Engineer: What surface of the target does the binder cover?

Analyst: A patch of loops and strands on a DUF302 domain-containing protein from Chloracidobacterium, where exposed hydrophobic side chains lie among charged ones. All structures and binding outcomes here come from computation, not measurement.

Engineer: The target's sequence is: MKCLLFLLLTGSLGLFGGPAQTSAQTSAQAPASAPTPDRQQLRVWQGRYPHHDVRGPRGRVQKISFFKLPALRKPLAEMLGEDFLDGVEQGNYLEEPIELFGDYLLVRLYPNLRRIEDEHRLIIVVPLEGTALHAVYYQEVVGADGQRDIQTDWRHSFGTSLDDLPESLKTRLATIMGLP

The starting design, a 67-residue helical minibinder, is: MNKYEIEFEEIKEKLYNNPPKNREEALKYLTEAAEILKELVANGPPEKKKYYARLYESVLRKIKYFA

In silico complex, binder last:
């Protein structure tokens, strides 16, 4: 199921208020304008591609992009650059289904593999709550003499640092990128 | 010319001209390349052993990334 409509609906309404009914069965019916925790809005992206299509109630296909979510677009552009996001929207990267690791979404992007000697990887780290974005860019080139030229570039949103990430997450990121 | 060097050059040319469009295609290319590079490290030209060994390690890391 395409998830933009579900994300925009952010379907949980607060169930507290006197004797709350067992309205857990009604959790997903909130309209798109209802205030909801950011955690619920982002969590539904687990297992979905960053780009996918959603068929609306009138049968129109709407193209959905994780990178255009209102809470994310500007912070991502500030951290990664507008040219990068334009490239992502143009399909210049292989995408993986978004992974949930603890309280973080891991968005994995790989440039189209064109040369076996080159390696570019990007992992964007989006917390389920809060605004502290991180990214890890990995680049490797193996020269004809067998020399590895390796560069890792860590980025983060303003006012945050790499030390804010749990050690288990940093270990997961290193494993994903094949770093020691 | 070593048979595996020819096969490796053929994979590189195919990859350059028709890059994979999804994770499954990338894994297929990388898996095939890994098998060829393993043979090149073991039985290829001695003067290129370091080069092919580094490529093999890089390909294994790429497989982990896409897996």
């Amino acid at each position: 199921m395409k998830c933009l409509l579900f994300l925009l609906l952010t379907g949980s309404l607060g169930l507290f208020g006197g004797p709350a009914q067992t309205s857990a069965q009604t959790s997903a019916q909130a309209p798109a304008s209802a205030p909801t925790p950011d955690r619920q809005q982002l969590r539904v992206w687990q297992g979905r591609y960053p780009h996918h299509d959603v068929r609306g109630p009138r049968g129109r296909v709407q193209k959905i992009s994780f990178f255009k979510l209102p809470a994310l677009r500007k912070p991502l552009a500030e951290m990664l650059g507008e040219d990068f996001l334009d490239g992502v929207e143009q399909g210049n990267y292989l995408e993986e289904p978004i992974e949930l690791f603890g309280d973080y979404l891991l968005v994995r992007l790989y440039p189209n593999l064109r040369r076996i000697e080159d390696e570019h990887r990007l992992i964007i780290v989006v917390p389920l709550e809060g605004t502290a974005l991180h990214a890890v860019y990995y680049q490797e080139v193996v020269g004809a003499d067998g020399q590895r030229d390796i560069q890792t570039d860590w980025r983060h949103s303003f006012g945050t640092s790499l030390d804010d990430l749990p050690e288990s997450l940093k270990t997961r990121l290193a494993t994903i990128m094949g770093l020691p | 010319m070593n048979k595996y060097e020819i096969e490796f050059e053929e994979i590189k040319e195919k990859l350059y001209n028709n890059p994979p469009k999804n994770r499954e295609e990338a894994l297929k290319y990388l898996t095939e390349a890994a098998e060829i590079l393993k043979e090149l490290v073991a039985n290829g030209p001695p003067e290129k052993k370091k080069y092919y060994a580094r490529l093999y390690e890089s390909v294994l890391r790429k497989i982990k990334y896409f897996a």

What about K12R, in helix 1? The binder's K12 rests against the target's I116 and forms a salt bridge with E117.

Analyst: Computed binding goes up, and R12 is kept. It retains the salt bridge but gives up the I116 contact. Arginine's broader charged group may meet the glutamate more easily.

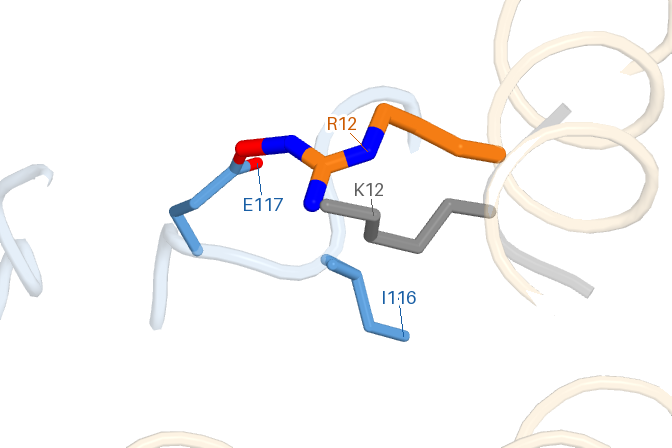
Binder change K12R beside target I116 and E117, with the old side chain gray, the new one orange and target residues blue. The close-ups each come from a single predicted structure, whose polar contacts are dashed; some don't hold up in repeat predictions, and the text doesn't count them.

Engineer: Next come R61E, Y65H and F66L, in helix 3. R61 pairs with the target's E119 and E140, near the like-charged R148. Y65 lies against Y110 and R121, and F66 against L94 and Y110.

Analyst: This mutant scores far below the best design so far, with no reliable predicted placement. Putting a negative charge beside glutamates and shrinking two aromatic side chains could each hurt, but their effects can't be separated.

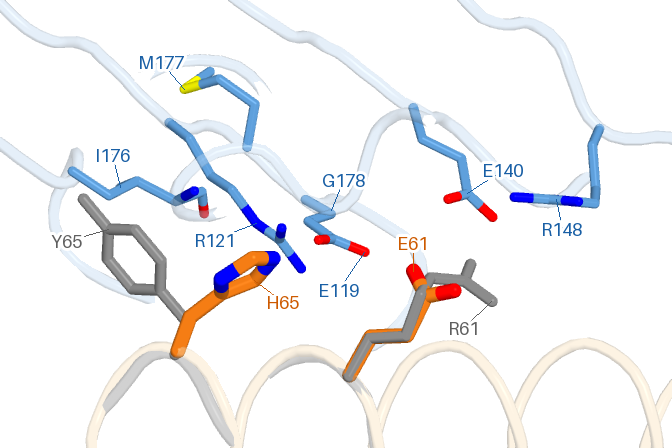
Y65H and R61E, laid onto the earlier pose, near target E119, R121, E140 and R148.

Engineer: And R12T, at the arginine that pairs with the target's E117?

Analyst: Predicted binding is much weaker, and the binder's position becomes uncertain. Threonine is short and uncharged, so it probably can't replace that interaction. It also suits a helix less well.

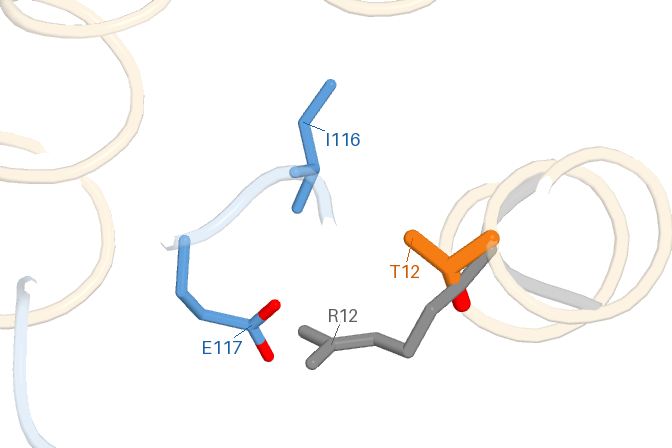
R12T, laid onto the earlier pose, near target I116 and E117.

Engineer: Take Y16K, N22H, A33F and S58T together. Y16 leans on the target's R114 and makes a backbone hydrogen bond to it. N22 only grazes L94, A33 grazes I116, and S58 grazes I116, E119, E140 and V142.

Analyst: The mutant scores above the best design so far, and all four changes carry forward. K16 hardly reaches R114, but H22 meets Y49 and hydrogen-bonds to H51's backbone, F33 covers I116, and T58 contacts E119. The binder's K21 and R23 gain backbone hydrogen bonds with E95, and A26 meets L94, while F8 and L15 leave I116 and Y51 leaves V142. The shifted fit may explain the gain, though no single change can be credited.

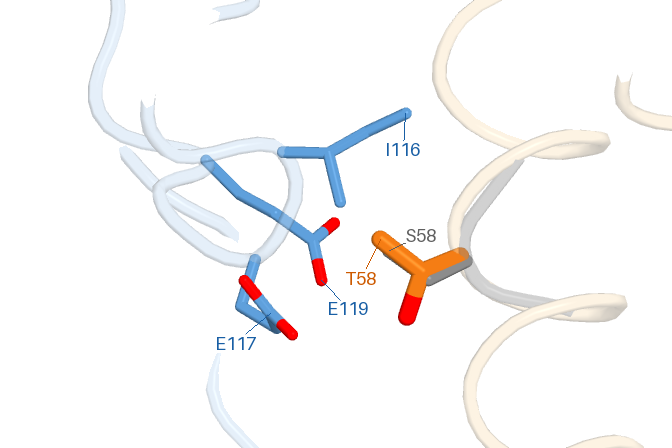
S58T, with the old binder laid onto the new pose, near target I116, E117 and E119.

Engineer: What does R23P do? R23 starts helix 2, touching the target's E96 and P97 and bonding backbone to backbone with E95.

Analyst: Predicted binding is stronger, so P23 stays. It only brushes Y49, E95 and E96, and H22 loses its bond to H51, while the binder's P20 gains contact with L94. Proline often suits a helix's first turn and may steady the neighboring loop.

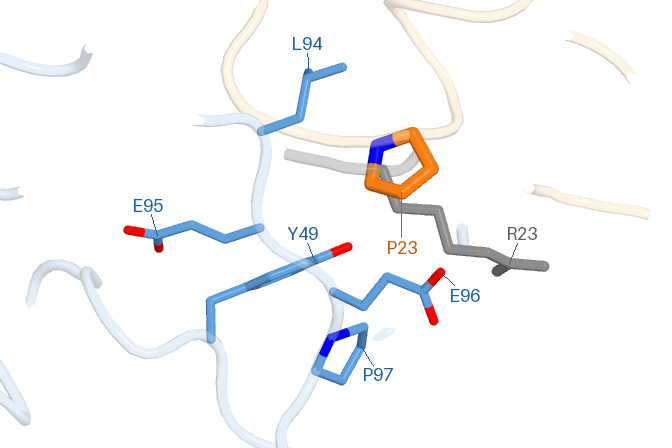
R23P among target Y49, L94, E95, E96 and P97.

Engineer: How about E57Q, in helix 3, where E57 just skims the target's R148?

Analyst: Computed binding is essentially unchanged, and E57 remains. Glutamine makes no lasting contact, suggesting this marginal charge pairing matters little.

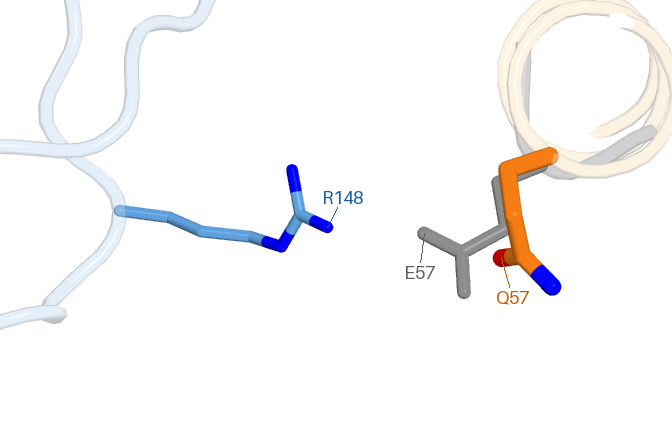
E57Q near target R148.

Engineer: And A67S, at the binder's tail, which has no stable contact with the target?

Analyst: It scores about level with the best design so far and isn't adopted. Serine stays off the target too, so its hydroxyl apparently adds nothing.

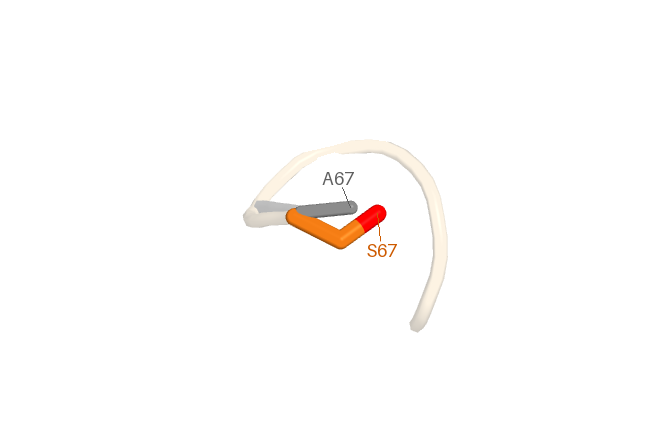
A67S, with no target residue close enough to draw.

Engineer: Now L30A, K62V and Y65F. L30, in helix 2, rests on the target's L113. K62 lies along I116 and hydrogen-bonds to the backbones of I116 and D118. Y65 sits against Y110 and R121.

Analyst: Computed binding goes down sharply, and no dependable pose emerges. The changes remove hydrophobic bulk, lysine's amino group and tyrosine's hydroxyl at once, so any of them could contribute.

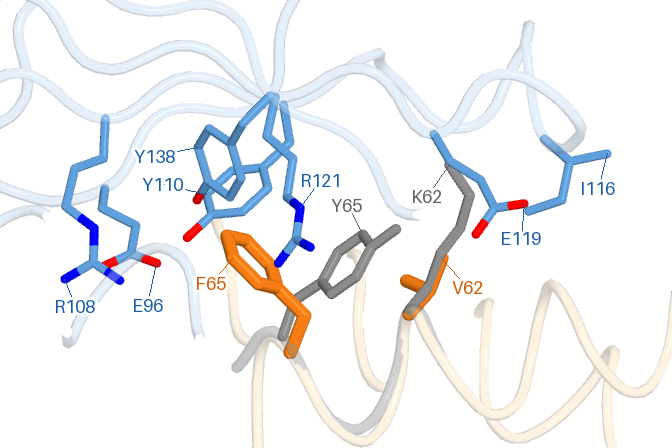
K62V and Y65F, laid onto the earlier pose, near target Y110, I116, E119 and R121.

Engineer: What of E9I, Y29D and N43T? The binder's Y29 lightly touches the target's L113, and the other two make no steady contact.

Analyst: Computed binding goes up, and all three are kept, although none of the new residues holds onto the target. Elsewhere, P23 settles against E96, P20 leaves L94, L55 leaves E117, and R12 loses its salt bridge. These contacts don't explain the gain.

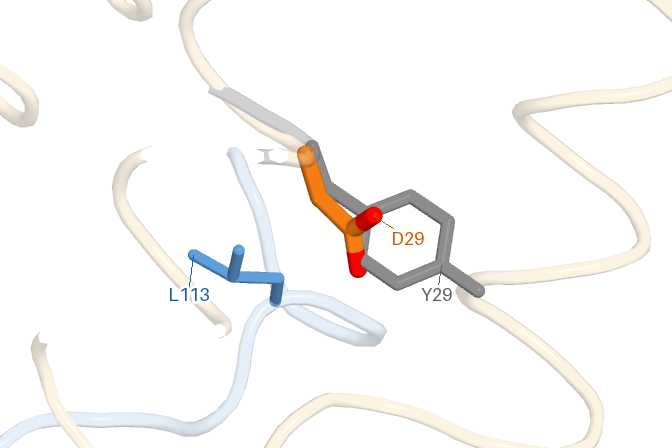
Y29D near target L113.

Engineer: Suppose the change is Y65W. The tyrosine lies against the target's Y110 and R121, and now also hydrogen-bonds to E119's backbone.

Analyst: Predicted binding is about the same, so Y65 stays. Tryptophan contacts Y110, P111, E119 and R121 without that hydrogen bond. Its wider ring may make up for the missing bond.

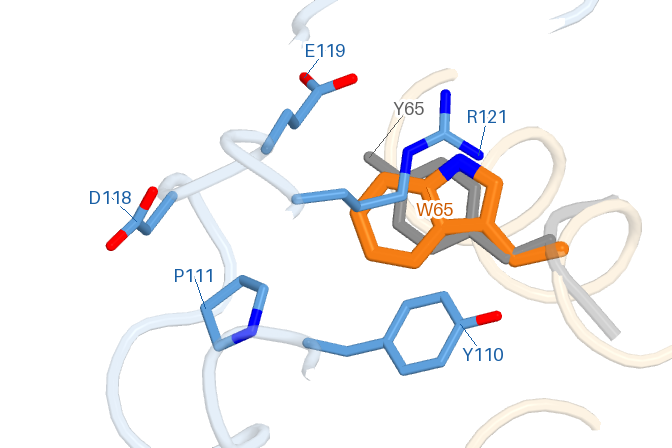
Y65W among target Y110, P111, D118, E119 and R121.

Engineer: And F33L, where the helix 2 phenylalanine covers the target's I116?

Analyst: Computed binding holds roughly steady, and F33 is retained. Leucine also reaches I116, so hydrophobic contact seems sufficient here without an aromatic ring.

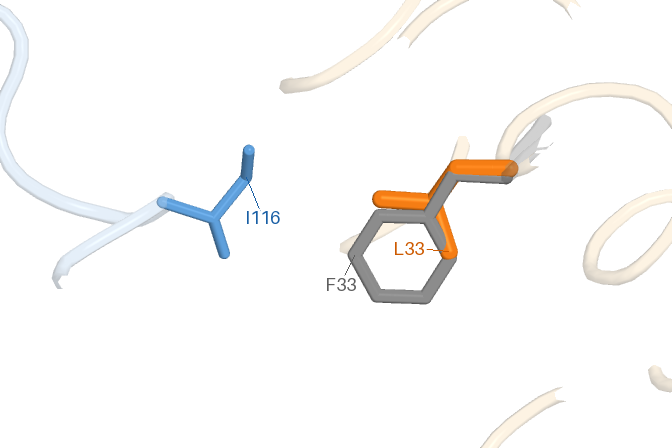
F33L beside target I116.

Engineer: V59, in helix 3, also touches the target's I116. What happens with V59A?

Analyst: The mutant scores about even with the best design so far, which keeps V59. Alanine falls short of the target, and the binder's L55 shifts from I116 to E117. Perhaps F33 and K62 cover I116 well enough.

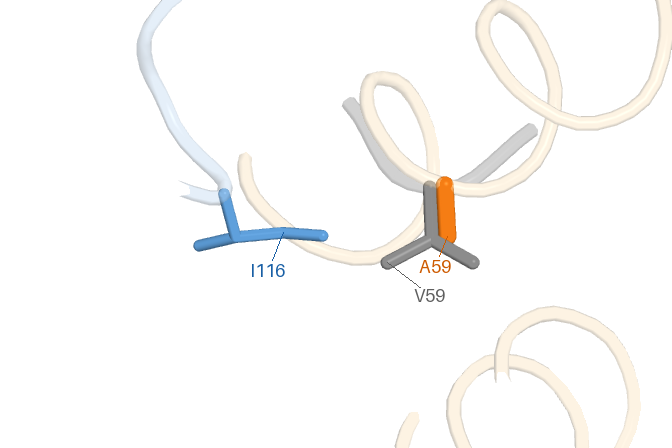
V59A beside target I116.

Engineer: Consider E13K, K16D, F33L and K62L. E13 has no regular target contact, K16 grazes R114, and F33 covers I116. K62 touches I116 and bonds to the target's backbone there and at D118.

Analyst: Predicted binding is far weaker. K13 stays off the target, D16 gains a backbone hydrogen bond to R114, and L33 barely reaches I116. L62 still touches I116 but loses the hydrogen bonds. Since F33L alone is tolerated, K62L is a plausible suspect, though it isn't isolated here.

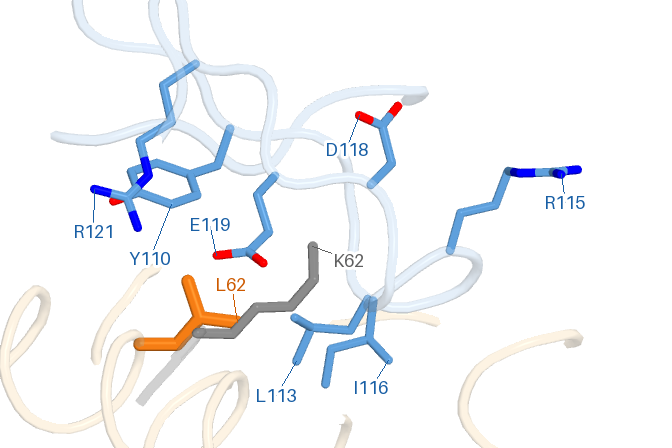
K62L near target Y110, L113, I116, D118 and E119.

Engineer: Then what about K62I alone, at that lysine bonded to the target's I116 and D118?

Analyst: Computed binding goes down. Isoleucine contacts Y110 instead, and the binder's P19 and P20 rearrange their contacts. Lysine can reach backbone carbonyls and donate hydrogen bonds, which isoleucine, leucine and valine side chains cannot. That likely explains this loss and fits the earlier mutants at position 62.

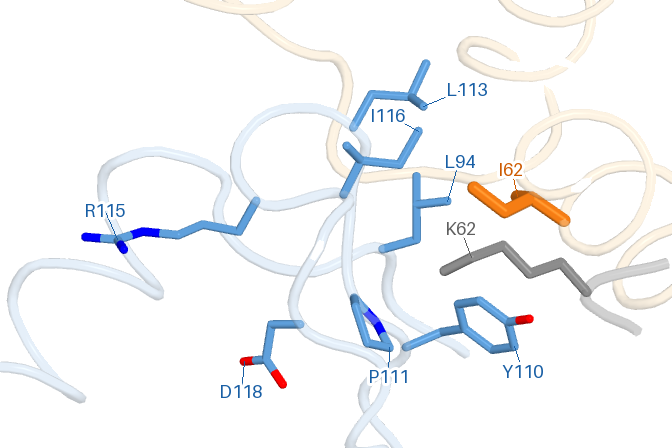
K62I near target Y110, L113, I116 and D118.

Engineer: How does L15K fare? L15, in helix 1, rests on the target's L113.

Analyst: It scores below the best design so far. Lysine still touches L113, and R12 even regains its salt bridge with E117. The likely cost is placing a charge against a hydrophobic side chain.

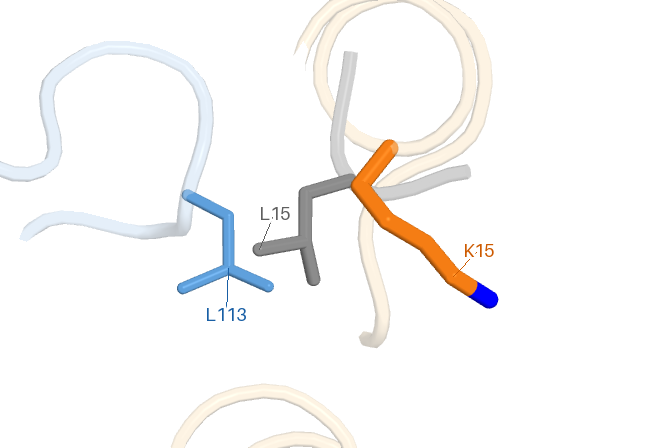
L15K beside target L113.

Engineer: Next, P20A and K21A in the binder's loop, with F66E. P20 touches the target's L113, K21 bonds backbone to backbone with E95, and F66 covers L94 and Y110.

Analyst: Computed binding goes down a long way. A21 keeps the backbone bond, but A20 only skims L94 and N112. E66 still meets L94, while both it and Y65 lose Y110. A looser loop and a charge on a hydrophobic patch could share the blame.

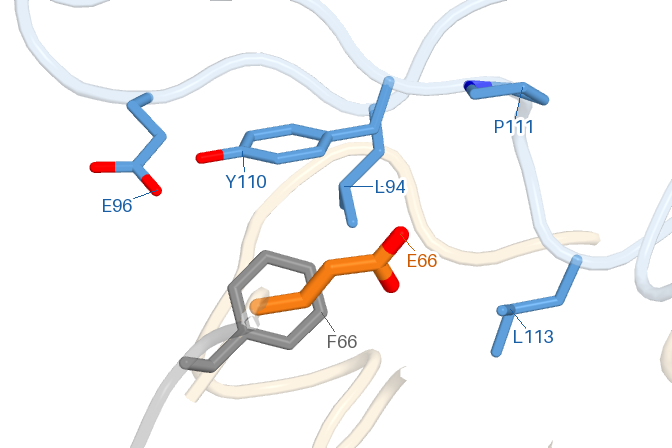
F66E near target L94, E96, Y110, P111 and L113.

Engineer: And P20I, P23G and L55I? These binder residues sit against the target's L113, E96 and I116, respectively.

Analyst: This one scores well below the best design so far. I20 moves to G91, G23 makes a backbone hydrogen bond with E95, and I55 stays on I116. Losing both prolines may free the loop too much, though L55I can't be ruled out.

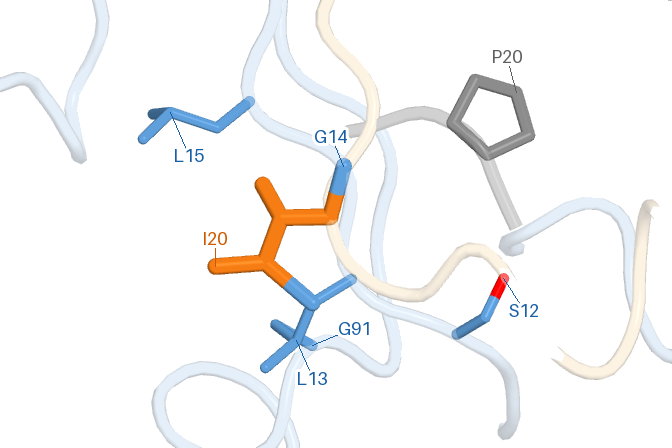
P20I, with the old binder laid onto the new pose, near target S12, L13, G14, L15 and G91.

Engineer: What about H22K, where the loop histidine lies against the target's Y49?

Analyst: Predicted binding is weaker. Lysine also contacts Y49, so the contacts alone don't explain it. Histidine's flat ring may suit tyrosine better than a flexible chain does.

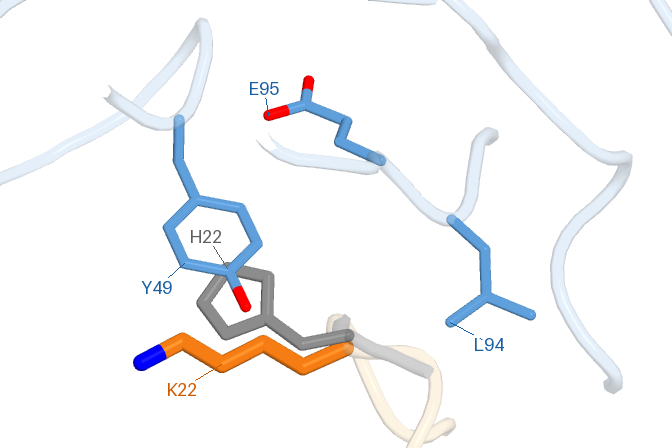
H22K near target Y49, L94 and E95.

Engineer: Which design comes out best overall?

Analyst: The one carrying E9I, K12R, Y16K, N22H, R23P, Y29D, A33F, N43T and S58T. Its predicted binding is far stronger than the start's, and its interface is modelled with confidence.

Its sequence is: MNKYEIEFIEIREKLKNNPPKHPEEALKDLTEFAEILKELVATGPPEKKKYYARLYETVLRKIKYFA

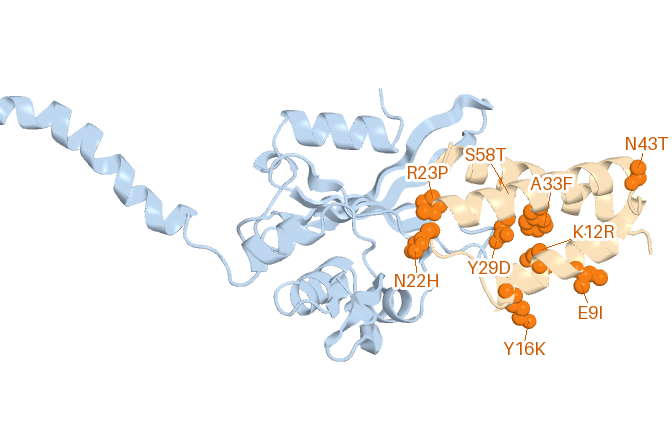
The final complex, with the target pale blue, the binder pale orange and side chains that differ from the start as orange spheres.

Engineer: So what does this target want from a binder?

Analyst: The predictions favor hydrophobic cover for the target's L113, from binder L15, P20 and L30, and for I116, from F33, L55 and V59, with room for smaller side chains at 33 or 59. They favor aromatics at binder positions 65 and 66, over the target's Y110, R121 and L94.

Among polar contacts, they favor K62 reaching the backbone of I116 and D118, and R61 pairing with E119, though R61 changes only in a group. Arginine is preferred at binder position 12, even though its salt bridge doesn't persist. Around the binder's loop, they favor histidine at 22 against Y49, proline at 23, and K21's backbone meeting E95.

The predictions argue against threonine at 12, lysine at 15 or 22, and a hydrophobic replacement for K62. Less certainly, since the evidence comes from combined changes, they disfavor acids at 61 or 66 and the loss of P20.